# Fitting a minibinder to a DUF2867 protein

A tryptophan sits in a helix of the DUF2867 domain-containing protein from Tepidiforma, close to leucines, an isoleucine and a proline. This greasy patch and its charged neighbors are the target for a helical minibinder of 69 residues. All structures and binding outcomes here are computed, not measured.

Target sequence: MPRRRTVTLDLDVIEEARGWYGLAGEPIPEPPPPTSEWLGRLIHWSKELQPYPGWKTVEFDFHHIFSPVESRWLRRGLLPREMEDKWLGIMAEGELLIARSWTRYIVTRIPYRLTDDGCVEAVGLVHSTPERRVDVDAVAYHISSILGWWTAGAWERISAYGVRKY

Starting binder: MSREEEFEEFARIIKRALSIFENVVEWDEDEAEENPDGETLYAALVDVLVKEFGLTEEDVEEVIELLRR

Modelled complex:
């Protein structure tokens, strides 16, 4: 029986990713309430989310419980501000979906469940890669960077021009 | 594409959209007094699905009802 390797969030990478936006060490504020317009953006970006064609999938053990505020940012989504934003994150159908924004190809799926108090609990990870062998540290860097932005609301708080909106 | 394949694709897309809606509504209702009314957001979901897929409101609601049974 093949053994799954373990991926763990790298807190130093999370802080580095947030540091790109001047948010390292900053408290995470509550996300704003969703609007009809934000829901429309989520649906628009979720359109044609699909598996990465021709790539293989590799499963990892991954377990993490996000804080309440981090979980609320996950529910809100990580949506590109401009064409230079290459990723999107959408919580749908029991998974956190991380995809390339231009193609909508899903690179990483993170199954989750909700704790009794509504926090997101990651319970696995499926990663797409062109190669059968994949570097665990590269996967950890990848998810830590993107979840670091997503759970902190970095792309809503910092404009594409680098101006802090809140 | 056959009619069955078209329906299966619409159902898949709408099922995902409902899941996204449920995440947003639960988040709002659970965590903040100022969250939008669920009925208002449901109407917005229907309108967005009409716009994104070129369906009528009646068609979207019929598909949603079929998905729930």
């Amino acid at each position: 029986m093949p053994r799954r390797r373990t991926v763990t969030l790298d807190l130093d990478v999370i802080e580095e990713a947030r540091g790109w936006y001047g948010l390292a060490g900053e408290p995470i504020p509550e996300p704003p309430p969703p609007t009809s317009e934000w829901l429309g953006r989520l649906i628009h970006w979720s359109k044609e989310l699909q598996p990465y064609p021709g790539w293989k999938t590799v499963e990892f053990d991954f377990h993490h419980i996000f804080s309440p505020v981090e979980s609320r940012w996950l529910r809100r989504g990580l949506l590109p501000r401009e064409m230079e934003d290459k990723w999107l994150g959408i919580m749908a159908e029991g998974e956190l979906l991380i995809a390339r924004s231009w193609t909508r190809y899903i690179v990483t799926r993170i199954p989750y469940r909700l704790t009794d108090d509504g926090c997101v609990e990651a319970v696995g990870l499926v990663h797409s890669t062109p190669e059968r062998r994949v570097d665990v540290d590269a996967v950890a860097y990848h998810i830590s960077s993107i979840l670091g932005w997503w759970t902190a609301g970095a792309w809503e708080r910092i404009s594409a021009y680098g101006v802090r909106k809140y | 594409m056959s009619r069955e394949e078209e329906f299966e694709e619409f159902a898949r897309i709408i099922k995902r959209a409902l899941s996204i809606f449920e995440n947003v509504v639960e988040w709002d209702e659970d965590e903040a007094e100022e969250n939008p009314d669920g009925e208002t957001l449901y109407a917005a979901l229907v309108d967005v699905l009409v716009k994104e897929f070129g369906l009528t409101e009646e068609d979207v609601e019929e598909v949603i009802e079929l998905l729930r049974r």

Each mutant is made from the best design so far, the baseline, and compared with it. Swaps are always in the binder, and the residues they touch belong to the target.

## Helix 1 and the hydrophobic patch

The first mutant combines I20H and A44E. The binder's I20 nestles among the target's L42, I43, I90 and A92, while A44 rests on S36. Against the target, the pair makes for a far worse predicted binder. No reliable binding arrangement emerges. Burying polar histidine is probably costly, though glutamate may also fit poorly beside S36.

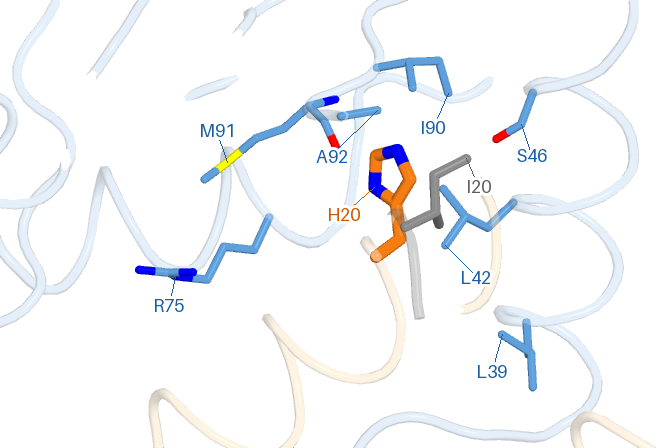
I20H near target L42, I90 and A92, with the old side chain gray, the new one orange and target residues blue. In every panel, a dashed line is a polar contact in that particular model; some don't hold up in repeat predictions, and the text doesn't count them.

Next come A17S, V24L and L67I. A17 grazes the target's I43, V24 touches only P34, and L67, in helix 3, has no lasting contact. With these swaps in place, the target is predicted to be engaged better, and this becomes the baseline. S17 settles against I43, L24 reaches P34, W38, L39, L42 and R76, and I67 stays off the interface. The longer leucine plausibly fills space that valine leaves empty, though its effect is not isolated.

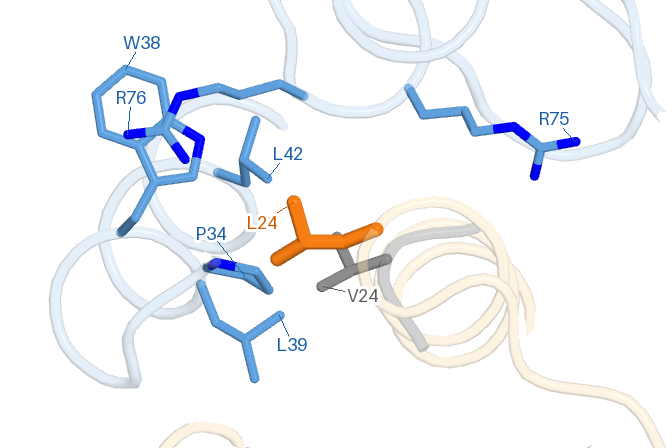
V24L among target P34, W38, L39, L42 and R76.

## Polar contacts around the patch

R16D and E26I alter charged residues. R16 forms a salt bridge with the target's E93 and a hydrogen bond to the S46 backbone, while E26 pairs with R75. After these swaps, predicted affinity is far lower. The binder cannot be placed with confidence. Aspartate may be repelled by E93, and isoleucine cannot balance the charge of R75.

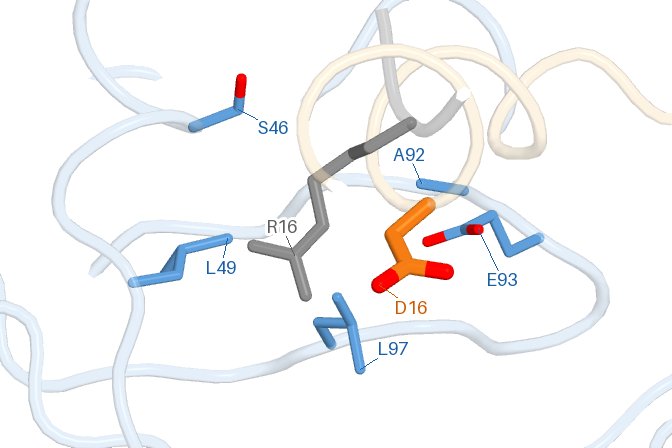
R16D, laid onto the baseline pose, near target S46, L49 and E93.

S19W and L24E replace a serine bonded to the target's E93 backbone and the leucine beside W38. Against the target, they are expected to make a much worse binder. No dependable pose is found. A charge in the greasy patch is a likely cause, and tryptophan also gives up serine's hydroxyl for considerable bulk.

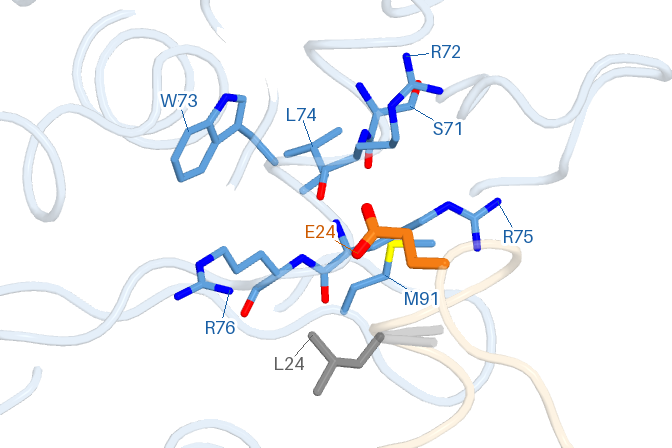
L24E, laid onto the baseline pose, near target R75, R76 and M91.

N23D comes with L49F. N23 hydrogen-bonds to the target's M91 backbone, and the binder's L49 just brushes I43. With both in place, modelled engagement is far poorer than the baseline's. The binding geometry is uncertain. Aspartate cannot donate a hydrogen bond as asparagine does, which may matter at M91.

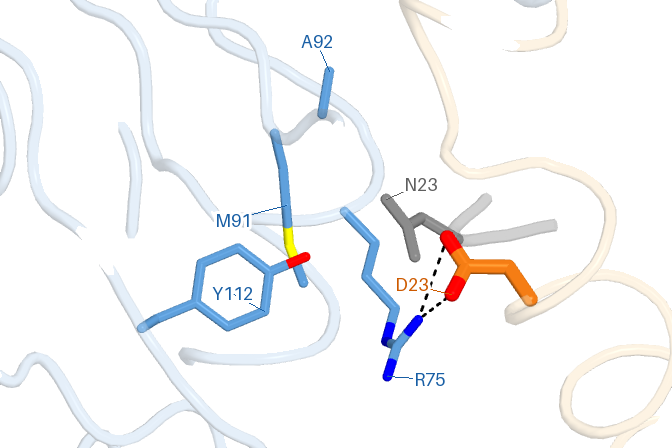
N23D near target R75, M91, A92 and Y112.

## Where helices 1 and 2 meet the target

S17A, L41F and E61L span the binder. S17 touches the target's I43, L41 lies across P34, T35 and S36, and E61 has no regular partner. After these swaps, computed affinity is lower. A17 still meets I43 and L61 stays away, but F41 misses S36, and the binder's L24 loses R76. Either the missing hydroxyl or the rigid ring could be responsible.

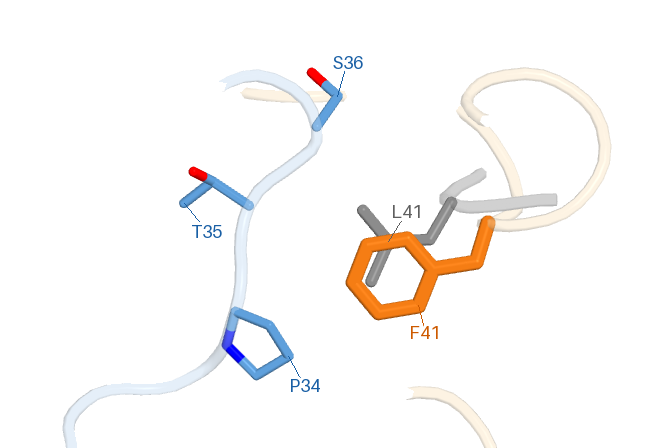
L41F beside target P34, T35 and S36.

R16Y, S17T and V25N all fall in helix 1, where R16 bonds to the target's S46 and E93, S17 meets I43, and V25 skims P34. Against the target, the trio makes for a far worse predicted binder. Y16 lies against the target's L49, A92, E93 and L97, T17 keeps I43, and N25 holds no contact. Added packing is evidently no guarantee: tyrosine's bulk or threonine's branching may disturb how the helix sits.

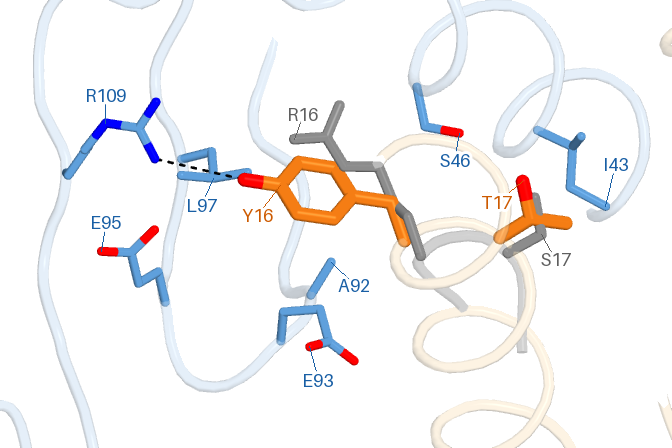
R16Y and S17T near target I43, A92, E93 and L97.

S19A, I20R and F21Y change consecutive residues. S19 bonds to the target's E93 backbone, I20 contacts L42, I90 and A92, and F21 leans on L39. With these in place, the target is expected to be engaged much less well. No convincing complex forms. Arginine in a nonpolar pocket is the chief suspect, echoing the histidine tried there.

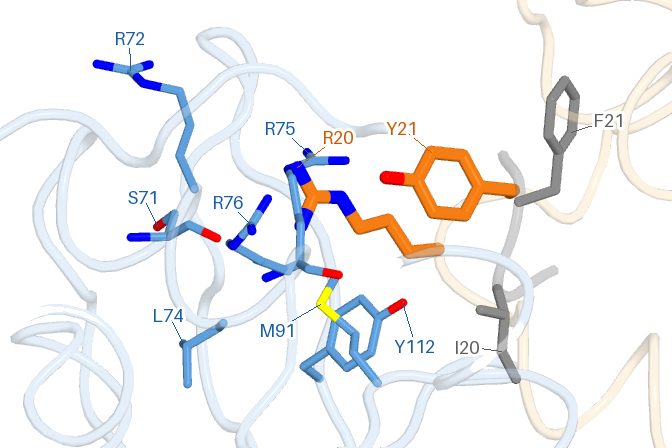
I20R and F21Y, laid onto the baseline pose, with target R75, M91 and Y112.

L41Y and A44I enlarge helix 2 residues that touch the target's P34 to S36 stretch and S36, respectively. After the pair, predicted affinity is lower. Y41 gains a hydrogen bond to the P34 backbone but leaves T35 and S36, while I44 keeps S36. The new bond may not repay the loss of leucine's broader fit.

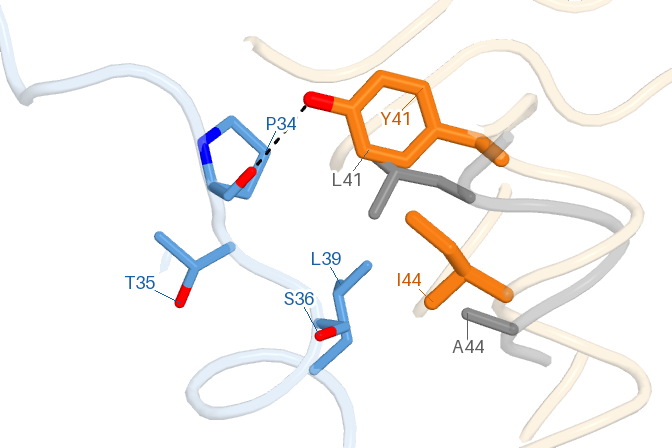
L41Y and A44I beside target P34, T35 and S36.

L41Q and E52W replace that same leucine and a glutamate salt-bridged to the target's K47. Against the target, they make for a much worse binder in the model. Q41 bonds to the P34 backbone and touches T35, and W52 lies on H44 and K47. The binder's V48 and F53 lose G40 and K47, respectively. Losing both the charge pair and nearby packing probably contributes.

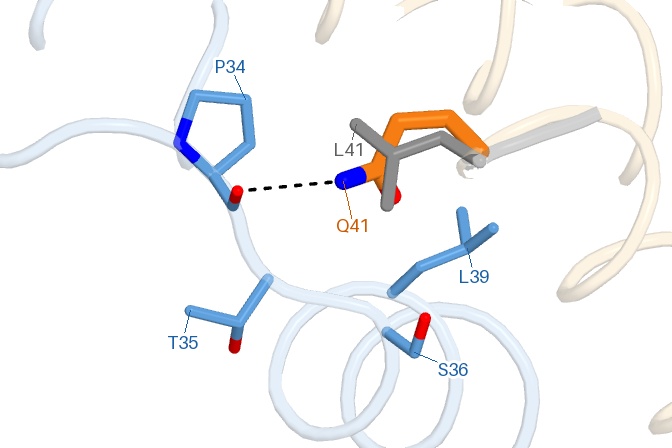
L41Q near target P34, T35, S36 and L39.

## Along the face of helix 1

S17T and N23Q each add a carbon, to the serine against the target's I43 and the asparagine bonded to M91. With both in place, predicted engagement is far worse than the baseline's. T17 retains I43. Q23 still touches M91 but bonds to Y112 instead, and the binder's L24 loses W38 and R76. Side-chain size seems to matter here even when the chemistry is conserved.

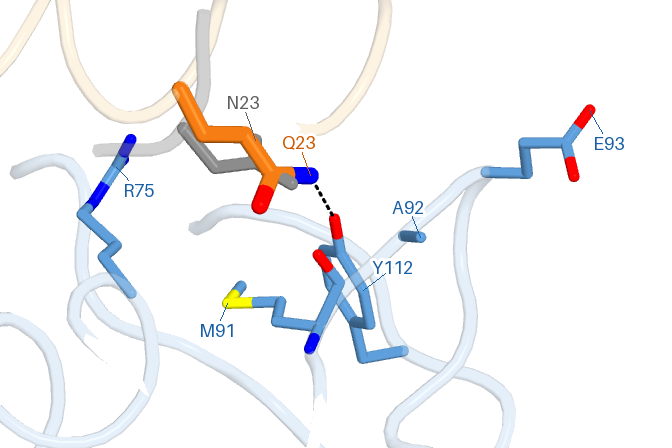
N23Q near target R75, M91 and Y112.

R16E and L49K change the arginine paired with the target's E93 and the binder leucine that grazes I43. After these swaps, expected affinity is far lower. No trustworthy pose results. As with aspartate, an acid at position 16 may repel E93, while lysine could unsettle the binder's own packing.

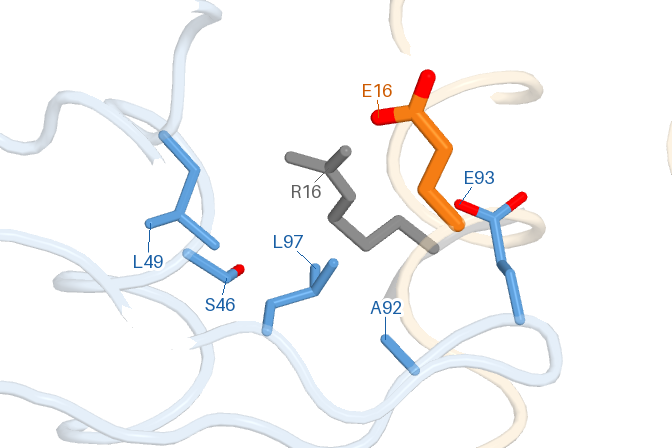
R16E, laid onto the baseline pose, near target S46, A92 and E93.

S17A and L24I revisit the serine on the target's I43 and the leucine spanning P34, W38, L39, L42 and R76. Against the target, they make for a worse predicted binder. A17 keeps I43, but I24 reaches only P34 and L42, and the binder's F21 loses L39. Isoleucine, like valine, branches close to the backbone and may lack leucine's reach, though S17A could share the blame.

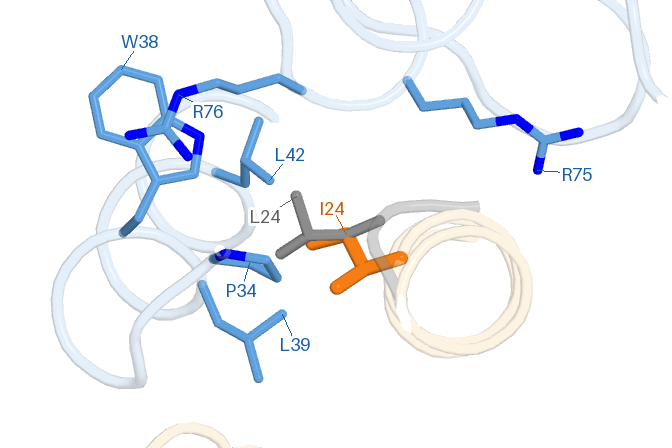
L24I among target P34, W38, L39 and L42.

F21L, N23L and E52F replace the partners of the target's L39, M91 and K47, respectively. With these in place, computed engagement is far weaker. L21 only skims I43, L23 touches M91 without a hydrogen bond, and F52 lies on I43 and H44. The binder's L24 also loses P34, W38 and L42. The polar contacts may help hold the hydrophobic ones in register.

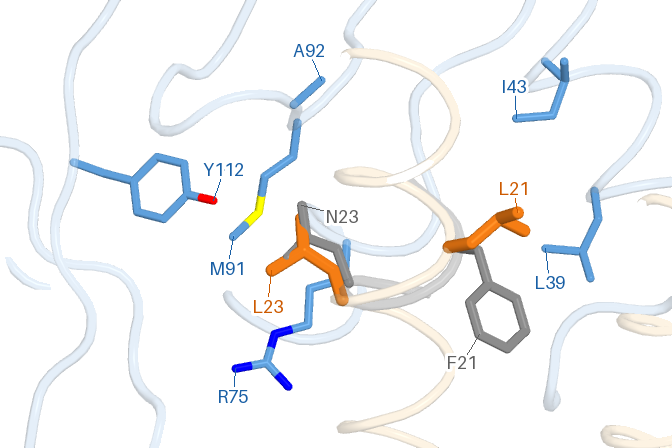
N23L and F21L near target L39, I43 and M91.

## The edges of the interface

R16I and V48A replace the arginine bonded to the target's S46 and E93 and a valine resting on G40 and I43. After these swaps, predicted affinity is higher, and the mutant becomes the baseline. I16 only brushes A92 and E93, and A48 keeps I43. The binder's K15 gains E93, and its S19 takes over A92 from I20. The contacts do not clearly explain the gain, but they suggest the R16 salt bridge is dispensable.

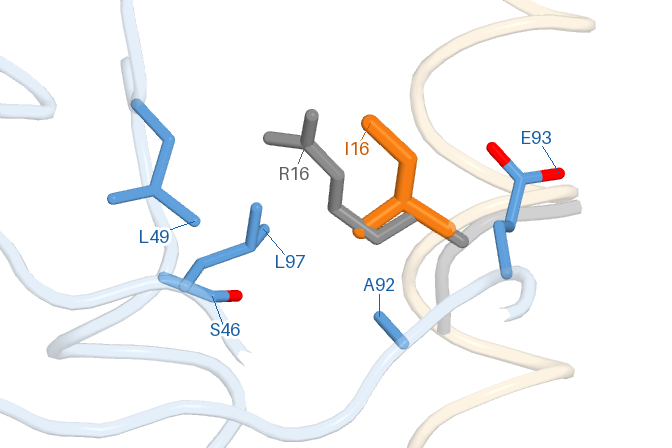
R16I near target S46, L49, A92 and E93.

K15Y, E26W and E52W introduce aromatic rings. K15 touches the target's E93, E26 pairs with R75, and E52 now touches I43 and hydrogen-bonds with H44 and, through backbone, K47. Against the target, the rings are expected to make a far worse binder. The pose shifts: Y15 bonds to E93, W26 lies on R72 and R75, and W52 meets G40, R41 and H44. The binder's S19 loses A92 and E93, suggesting that the added bulk displaces helix 1.

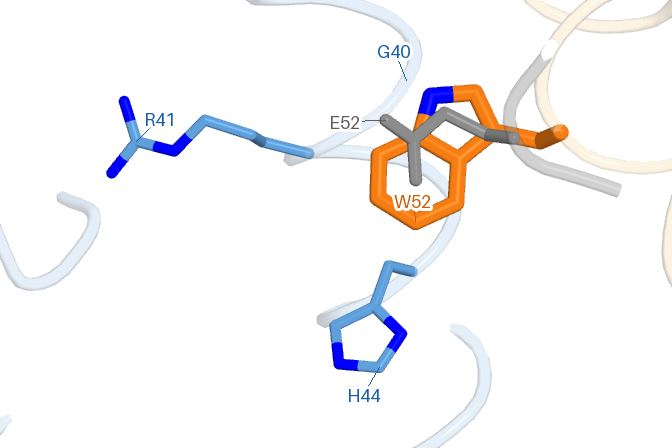
E52W near target G40, R41 and H44, with the old binder laid onto the new pose.

L41A and E52R change the leucine over the target's P34 to S36 and the glutamate beside H44 and K47. With both in place, the target is predicted to be engaged far less well. The binder finds no well-defined position. Arginine may repel K47, while alanine probably leaves a gap.

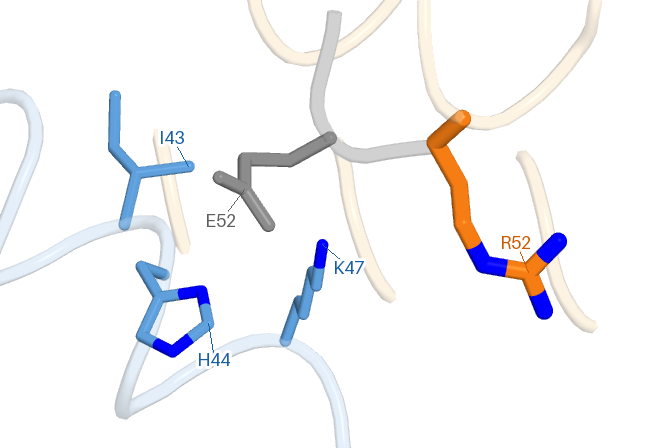
E52R near target I43, H44 and K47.

F21Y, W27L and L41F alter the phenylalanine on the target's L39, a loop tryptophan with no stable contact, and the leucine over P34 to S36. After these swaps, modelled affinity is about the same, so the baseline stays. Y21 scarcely reaches L39 and F41 loses S36, but L27 meets P34, R72, R75 and R76. Gains in the loop may offset losses elsewhere.

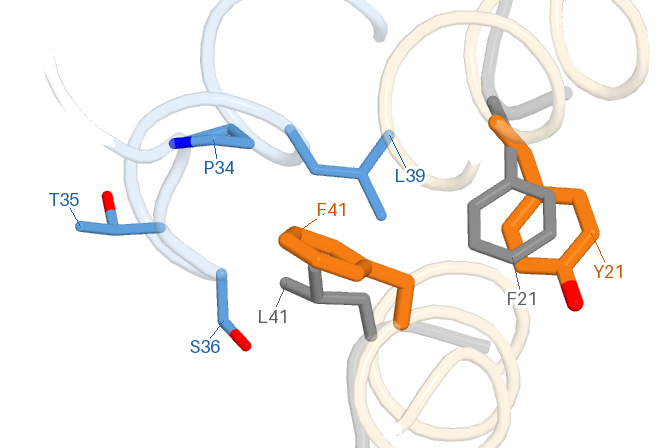
L41F and F21Y beside target P34, T35, S36 and L39.

## The interface as a whole

The best design carries R16I, A17S, V24L, V48A and L67I. It is predicted to bind better than the start, with a confidently modelled interface.

Final binder: MSREEEFEEFARIIKISLSIFENLVEWDEDEAEENPDGETLYAALVDALVKEFGLTEEDVEEVIELIRR

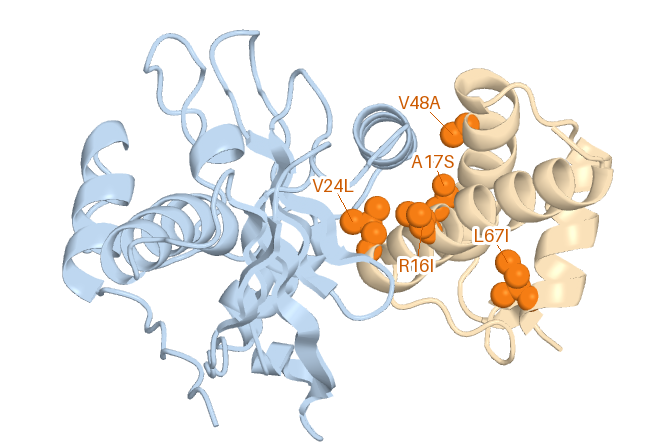
The final complex, with the target pale blue, the binder pale orange and side chains that differ from the start as orange spheres.

Because swaps always come in groups, preferences at single positions are inferences. The predictions favor a nonpolar center on the binder: I20 against the target's L42 and I90, F21 on L39, L24 reaching W38 and its neighbors, and L41 across P34 to S36. The binder's L45 and A48 cover the target's I43, A44 meets S36, and F53 rests on K47.

Around that center, they favor polar side chains of the appropriate length: S19 and N23 bonding to the target's E93 and M91 backbones, E26 facing R75, and E52 beside H44 and K47. Serine at binder position 17 and isoleucine at 16 also appear well suited.

The predictions disfavor polar or charged side chains at binder positions 20 and 24, acids at 16, replacement of N23, and aromatic or positive residues at 52. Extra bulk that adds contacts while disturbing the central packing or the backbone hydrogen bonds is generally expected to be a poor trade.